Designing a minibinder for pseudaminic acid cytidylyltransferase

This site on pseudaminic acid cytidylyltransferase poses a mixed chemical problem. An exposed strand edge offers backbone hydrogen bonds, while the surface around it mingles greasy side chains with charged ones. A binder must cover the former without stranding the latter. Every structure and outcome here is a computational prediction, not a measurement.

Target sequence: MKPVAIIPARGGSKRLPRKNILLLDGKSLLARVIDCCQNSELFGEVIVSTEDDEIVEIAKDAGAYVHVRSPSLAQDRSTVVEVCEDVLINSSYDFFCCVYATAAMLTPATLQKSFERFISNPDVNVVMGVSSYNYSPVQALKVDYNGKAEVLLPEYLGVQSQFQPKLRVSNGTFCWGRKESFLKEKTFYSNKLCVFDVPEDEVCDLDTPADYEMLLAKYKNKFS

Starting binder: MKVRIFVPAGESPEDFEALLDRYARYFGSDDSPRSRRFRAFLEEVREEYLRRGRARFSMRFDD

Modelled complex:
Amino acid sequence: MKPVAIIPARGGSKRLPRKNILLLDGKSLLARVIDCCQNSELFGEVIVSTEDDEIVEIAKDAGAYVHVRSPSLAQDRSTVVEVCEDVLINSSYDFFCCVYATAAMLTPATLQKSFERFISNPDVNVVMGVSSYNYSPVQALKVDYNGKAEVLLPEYLGVQSQFQPKLRVSNGTFCWGRKESFLKEKTFYSNKLCVFDVPEDEVCDLDTPADYEMLLAKYKNKFS
Amino acid sequence: MKVRIFVPAGESPEDFEALLDRYARYFGSDDSPRSRRFRAFLEEVREEYLRRGRARFSMRFDD
């Protein structure tokens, strides 16, 4: 059975107004993500879940399935997890990919390769798109409001770099999941979690206007 | 035209009708054959809502 793609796309965003529909070379971020999912040829349906009139029109024009959230689910505090649960609980799909509406640099090939990892590891509940840190947090300090500090990971003080742990962080691209385990665990941070290193040139973790300027620069550098 | 309507368990009649009104405005607002088929689909959703006794359900329109 084919998986379903779920693209949660709220109309509101405090730190970067209307971020899901910002333009990148004349096309909205959301439309680019919809096209990426469709061009991967993996999904039985690509579903955009939203409460926003303009996002409905973008999803309609891009040929995605539109899910208009009910008033009871359209609250500002509704989480990505809650959106995915709502879609999954009434769905016949066994597998899904939650794809973030701002992941506009993501490629169909990366979705295909990450799906292959997901399918080939049946004992894993989630495959999460991740990035390395630019500056490793292995020597991180917890700092209080007075500037007093303690070492977060004391077991790694003095450890040579080749013996330090591999650290990764979720990068706002995608998570593959299984309907049954997701509805039980209600999190992407499953106790059976695997990661997929997303190529750096495909990552766009958009939260501020500065992030958007970096996205524009990244796109120009890659495509001219 | 691709739409999935999800109705949560316990959805009040008032909230349910507000939800369908939004879908009608987005997809069923003109006199085209497709809009007429979509409005007929919304009537099927209403029938299912009444049949379900507030149990959750979903329905798909793909035209």
């Amino acid at each position: 059975m084919k998986p379903v793609a779920i693209i949660p796309a709220r109309g509101g965003s405090k730190r970067l107004p209307r971020k899901n529909i910002l333009l990148l070379d004349g096309k909205s971020l959301l439309a680019r993500v919809i096209d990426c999912c469709q061009n991967s040829e993996l999904f039985g349906e690509v579903i955009v879940s939203t409460e926003d009139d303009e996002i409905v029109e973008i999803a309609k024009d891009a040929g995605a399935y539109v899910h208009v959230r009910s008033p009871s689910l359209a609250q500002d505090r509704s989480t990505v997890v809650e959106v995915c649960e709502d879609v999954l609980i009434n769905s016949s799909y066994d597998f899904f990919c939650c794809v973030y509406a701002t992941a506009a640099m993501l490629t169909p090939a990366t979705l295909q390769k990450s799906f292959e990892r997901f399918i080939s590891n049946p004992d894993v509940n989630v495959v999460m798109g991740v990035s390395s840190y630019n500056y490793s947090p292995v020597q991180a300090l917890k700092v209080d409001y007075n500037g007093k500090a303690e070492v977060l990971l004391p077991e790694y003080l003095g450890v040579q770099s080749q013996f330090q742990p591999k650290l990764r962080v979720s990068n706002g691209t995608f998570c593959w999941g299984r309907k049954e385990s997701f509805l039980k665990e209600k999190t992407f941070y499953s106790n059976k979690l695997c990661v997929f290193d997303v190529p750096e040139d495909e990552v766009c973790d958009l939260d501020t206007p500065a992030d958007y300027e970096m996205l524009l620069a990244k796109y120009k550098n890659k495509f001219s | 035209m691709k739409v999935r309507i999800f109705v949560p368990a316990g959805e009040s009649p008032e909230d349910f009708e507000a939800l369908l009104d939004r879908y009608a405005r987005y997809f069923g607002s003109d006199d085209s054959p497709r809009s007429r088929r979509f409005r007929a689909f919304l009537e099927e959703v209403r029938e299912e809502y009444l049949r379900r006794g507030r149990a959750r359900f979903s329905m798909r329109f793909d035209d």

The 63-residue binder starts with its first strand paired to target V66, its first helix lying across target V56 and V68, and its second strand beside target Y65. Each trial applies swaps to the binder and is compared with the best design so far.

Trial 1. What does K2R+E11V+F57W do?

Result: Predicted affinity is about unchanged, and the swaps are dropped. On the first strand, R2 keeps the pairing with target V66 and adds a hydrogen bond to the target's G63 backbone, with no evident net benefit. Binder positions 11 and 57 still only graze the target.

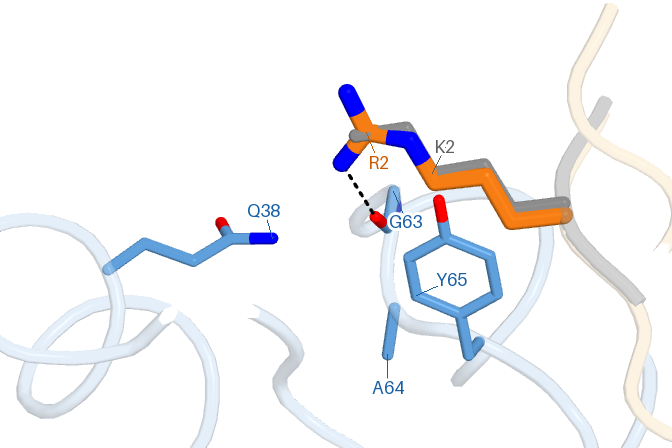
K2R near target G63, A64 and Y65, with the old side chain gray, the new one orange and target residues blue. Each close-up shows one of several predicted models, with close polar atoms joined by dashes; some don't hold up in repeat predictions, and the text doesn't count them.

Trial 2. How does Y26V fare?

Result: It comes out behind in the prediction. The helix tyrosine hydrogen-bonds to target D53 and covers target V56 and V68. With valine there is no reliable placement; its short, branched side chain may suit both the helix and this patch poorly.

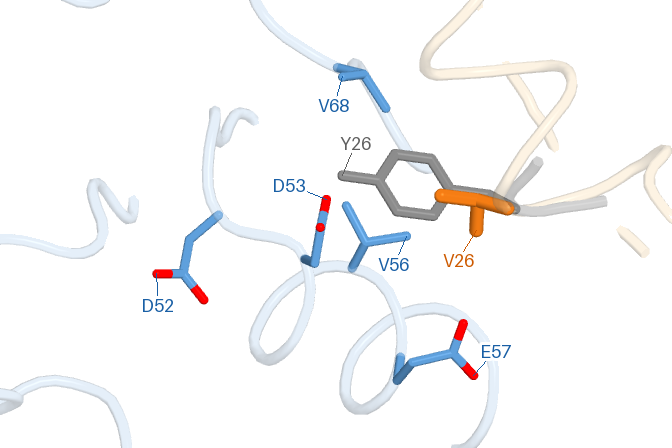
Y26V near target D53, V56 and V68.

Trial 3. What follows from R4W+F6Y+L19I+D62K?

Result: Predicted affinity falls sharply. The swaps remove binder R4's salt bridge to target E45 and alter residues touching target Y65, H67 and V68. No dependable complex emerges, and no single swap can be blamed.

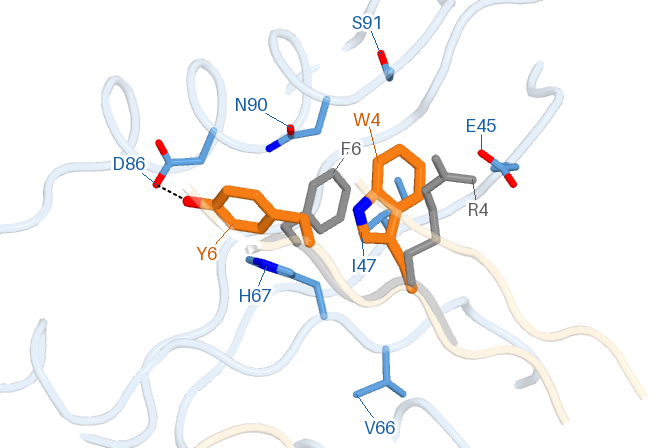
R4W and F6Y near target E45, I47, H67 and D86.

Trial 4. What about V3T+F6E+P8Y?

Result: This set is predicted to destabilize the complex greatly, leaving its geometry uncertain. Binder F6 lies against target H67 and V87, and a glutamate there might be repelled by nearby target D86, though the other swaps could matter too.

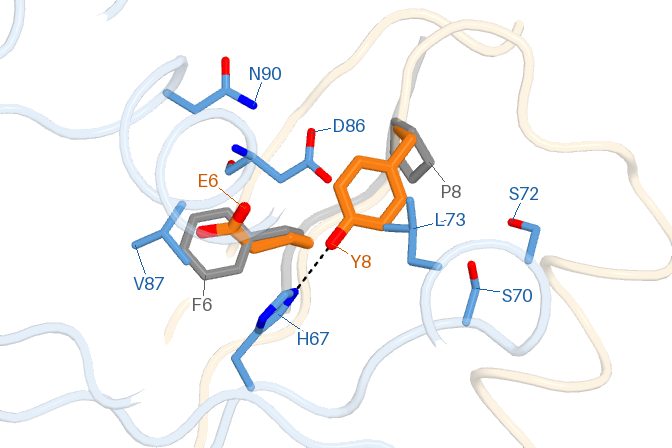
F6E and P8Y near target H67, S70, D86 and V87.

Trial 5. What does R56G do?

Result: Predicted affinity rises, and this becomes the best design so far. The loop arginine rests against target I89 and N90, whereas glycine only brushes N90. Elsewhere, binder L19 reaches target P71 and binder R25 forms a salt bridge with target D53. Losing bulk may let the binder settle differently.

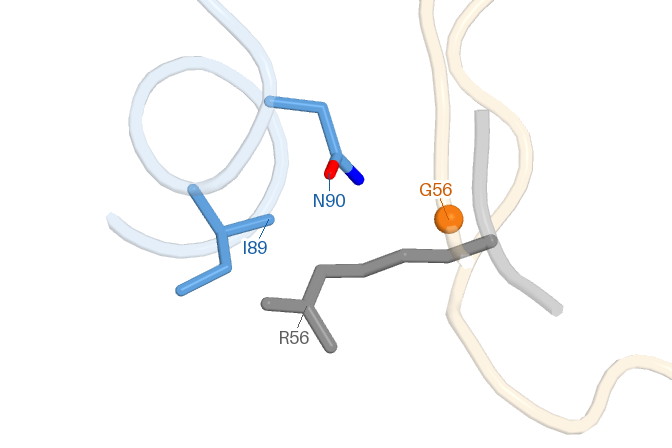
R56G near target I89 and N90.

Trial 6. How does E11A+F27E+R60Q compare?

Result: It comes out far behind in the prediction, with no trustworthy placement. Binder E11 gives up hydrogen bonds to target S70 and S72, and binder R60 its salt bridge to target E45. Position 27 also brings a charge toward target V56 and V66, which may be costly to bury.

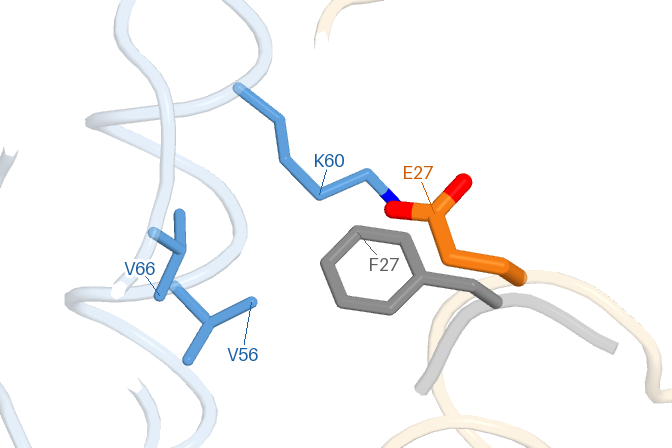
F27E near target V56, K60 and V66.

Trial 7. What happens with R4Y+A18P+F27L?

Result: The trio is expected to reduce affinity severely, and the binder cannot be placed with confidence. Proline at position 18 could disrupt the binder's first helix, but the swaps at interface positions 4 and 27 are not tested separately here.

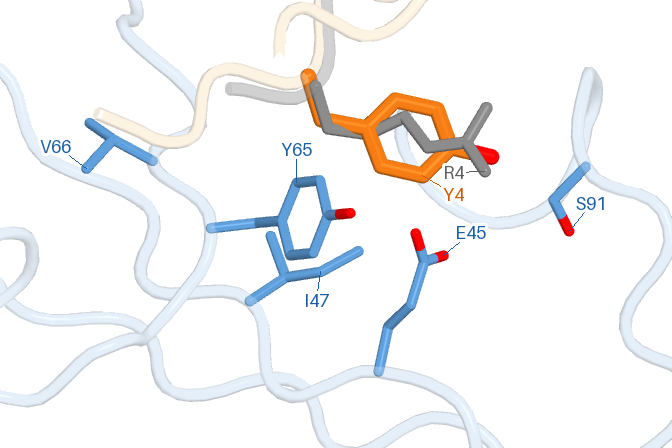
R4Y near target E45, I47 and Y65.

Trial 8. What does R22Y do?

Result: Predicted affinity falls. Tyrosine keeps this helix position's contact with target V68 but loses the hydrogen bond to the target's E51 backbone. Binder R25's salt bridge to target D53 also disappears. A flexible, positive hydrogen-bond donor probably suits this acidic region better than a ring.

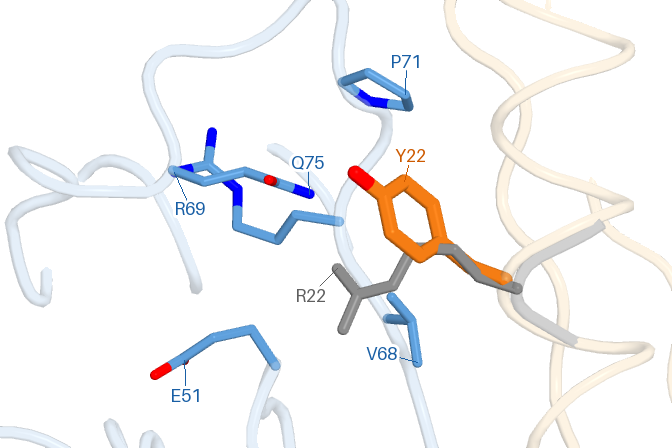
R22Y near target E51, V68 and R69.

Trial 9. How does Y26K fare?

Result: The swap is predicted to destabilize the complex. Lysine forms a salt bridge with target D53 and bonds to the target's E51 backbone, but leaves target V56, while binder R25 loses D53. The likely lesson is that trading one salt bridge for another does not repay lost nonpolar cover.

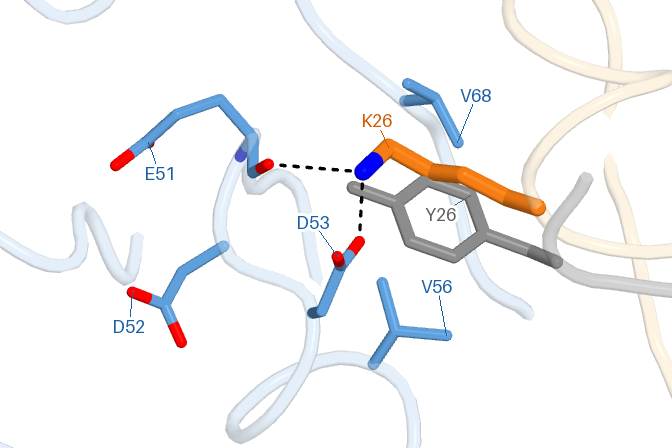
Y26K near target E51, D53 and V56.

Trial 10. What follows from F6W+F27E+S58Y?

Result: Predicted affinity drops steeply, and no credible arrangement is found. Larger rings replace binder F6, beside target I47, H67 and V87, and binder S58, which bonds to the target's N90 backbone. Crowding or the recurring charge at position 27 could be responsible.

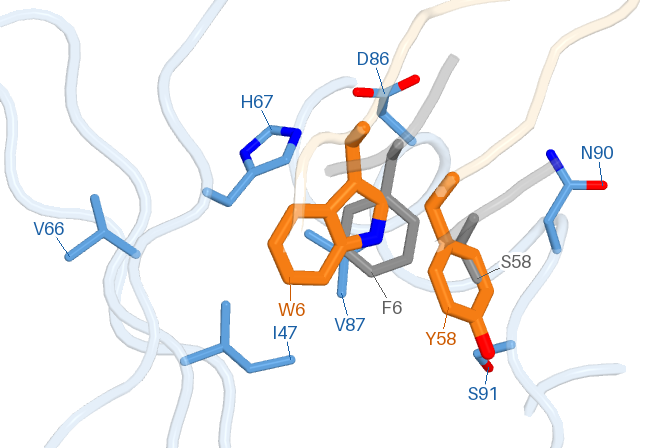
F6W and S58Y near target H67, V87 and N90.

Trial 11. What about R4H+R22T+Y23F+D62I?

Result: This design lands far behind in the prediction, without a reliable complex. All four original side chains make polar contacts, respectively with target E45, the E51 backbone, the V68 backbone and Y65. Phenylalanine, for instance, lacks the hydroxyl of binder Y23. The individual costs remain unknown.

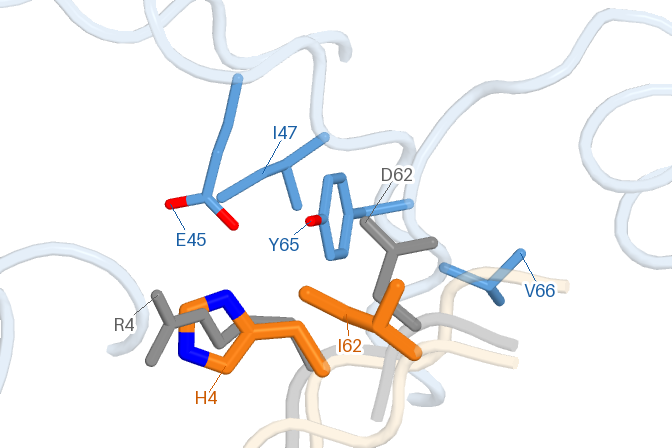
R4H and D62I near target E45, I47 and Y65.

Trial 12. What does V3A+E11K+F57Y do?

Result: Predicted affinity holds roughly level, so the swaps are not kept. Binder positions 3 and 57 stay marginal. K11 loses the glutamate's hydrogen bonds to target S70 and S72, suggesting that these loop contacts are dispensable.

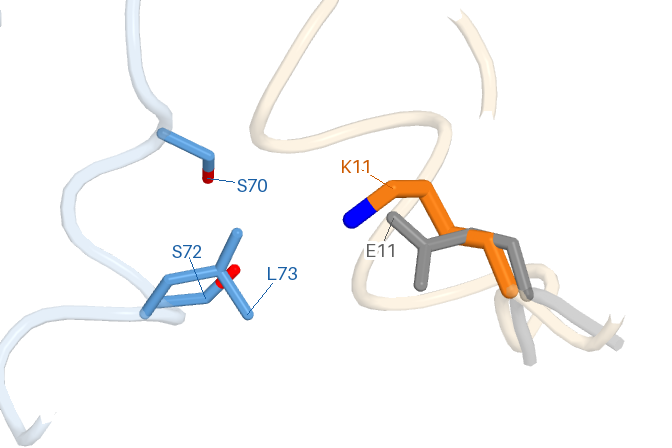
E11K near target S70, S72 and L73.

Trial 13. How does R22Y+Y26I+F27W compare?

Result: It is expected to reduce affinity greatly. On the helix, Y22 bonds to target D53 and W27 keeps the phenylalanine's contacts, but I26 only skims target V56. Binder K2 and R4 both lose their backbone bonds to target V66, so reshaping the helix face may pull the strand away.

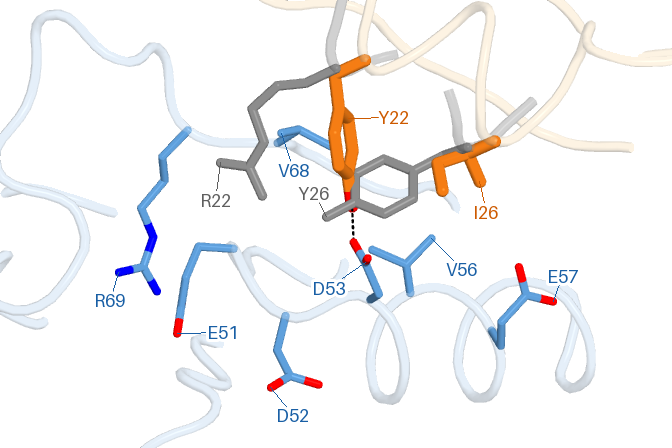
Y26I and R22Y near target D53, V56 and V68.

Trial 14. What happens with R4V?

Result: Predicted affinity falls. Valine preserves the strand pairing and touches target I47, Y65 and H67, but gives up the salt bridge to target E45. It probably offers too little in exchange, being small and having no polar tip.

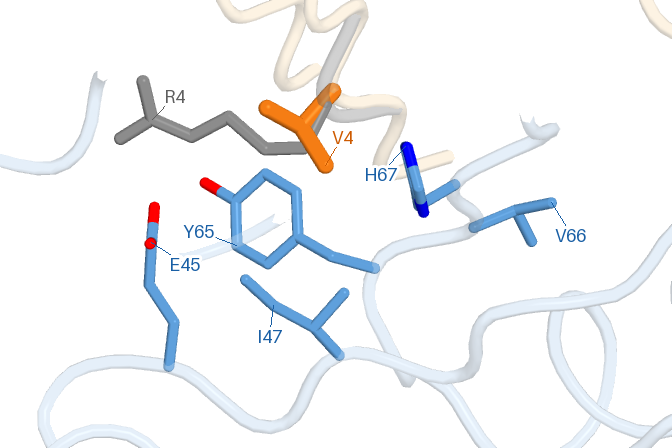
R4V near target E45, I47, Y65 and H67.

Trial 15. What follows from R4Y+Y26L+S58I?

Result: The set is predicted to stabilize the complex and is carried forward. Binder Y4 also forgoes the salt bridge, but spans target I47, Y65 and V87 and hydrogen-bonds to the V87 backbone. Binder L26 keeps target V56 covered, and binder I58 trades a hydrogen bond for close contact with target N90 and S91. The credit is shared, though R4Y evidently need not be harmful, despite trial 7.

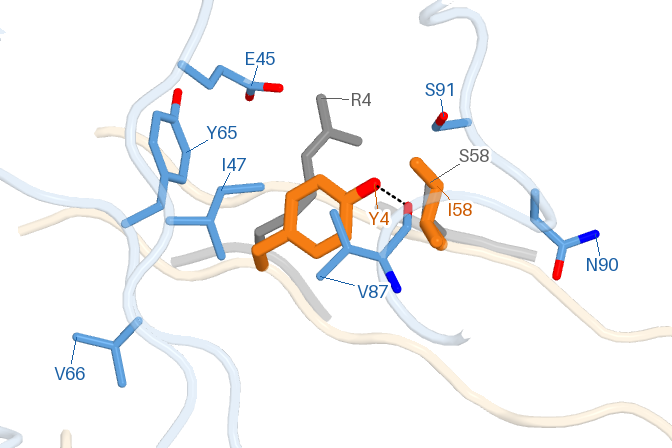
R4Y and S58I near target I47, Y65, V87, N90 and S91.

Trial 16. What does F6P+P8R+D15E+F27V do?

Result: It comes out ahead in the prediction and becomes the best design so far. Binder R8 leaves the proline's contacts with target S70 and L73 for a salt bridge to target D86. Binder P6 sits against target H67 and D86, and binder V7 gains a backbone bond to target N90. Binder E15 and V27 make no lasting contact, so a ring at position 27 is not essential. The new charge pair may help, but it is not isolated.

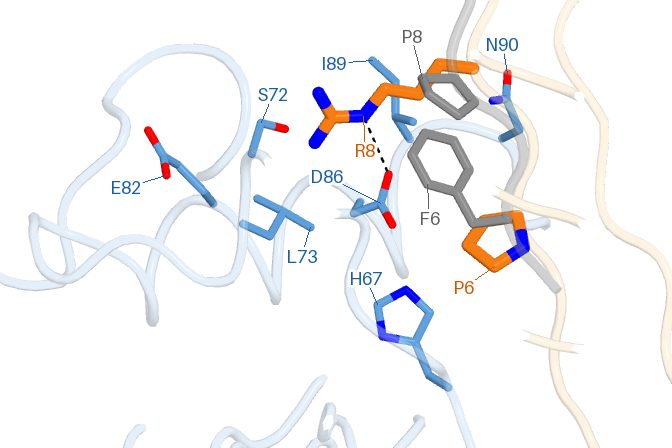
P8R and F6P near target H67, D86 and N90.

Trial 17. How does K2I+R8N+R22W+G56L fare?

Result: Predicted affinity plunges, the placement becomes uncertain, and the swaps are dropped. They remove binder R8's salt bridge and binder R22's hydrogen bond, now to the target's R69 backbone. They also alter the paired strand and restore bulk at position 56. Any of these might contribute.

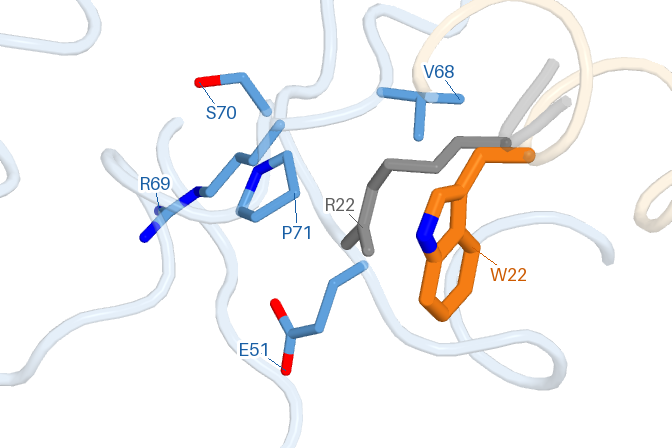
R22W laid onto the earlier design's pose, near target V68, R69 and P71.

The best design overall is that of trial 16, carrying R4Y+F6P+P8R+D15E+Y26L+F27V+R56G+S58I. It comes out far ahead of the start in the prediction, with a confidently modelled interface.

Final binder: MKVYIPVRAGESPEEFEALLDRYARLVGSDDSPRSRRFRAFLEEVREEYLRRGRAGFIMRFDD

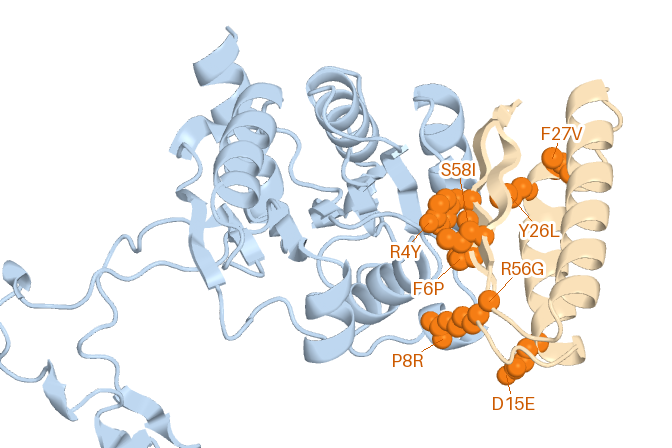
The whole final complex, with the target pale blue, the binder pale orange and side chains that differ from the start as orange spheres.

The predictions favor a binder whose positions 2 and 4 pair with the backbone of target V66. Along that strand and the following loop, they favor tyrosine at 4 to span target I47, Y65 and V87, a compact residue at 6, and arginine at 8 facing target D86. On the helix, they favor arginine at 22 and tyrosine at 23 for bonds to the target backbone, with leucine at 26 covering target V56 and V68. Glycine at 56, isoleucine at 58 beside target N90 and S91, and arginine at 60 facing target E45 complete the interface. Of the kept swaps, only R56G is supported on its own.

The predictions disfavor valine at binder position 4, tyrosine at 22, and valine or lysine at 26. Glutamate at 27, larger rings at 6 and the loss of several polar contacts at once are also best avoided, though that evidence comes only from combined swaps.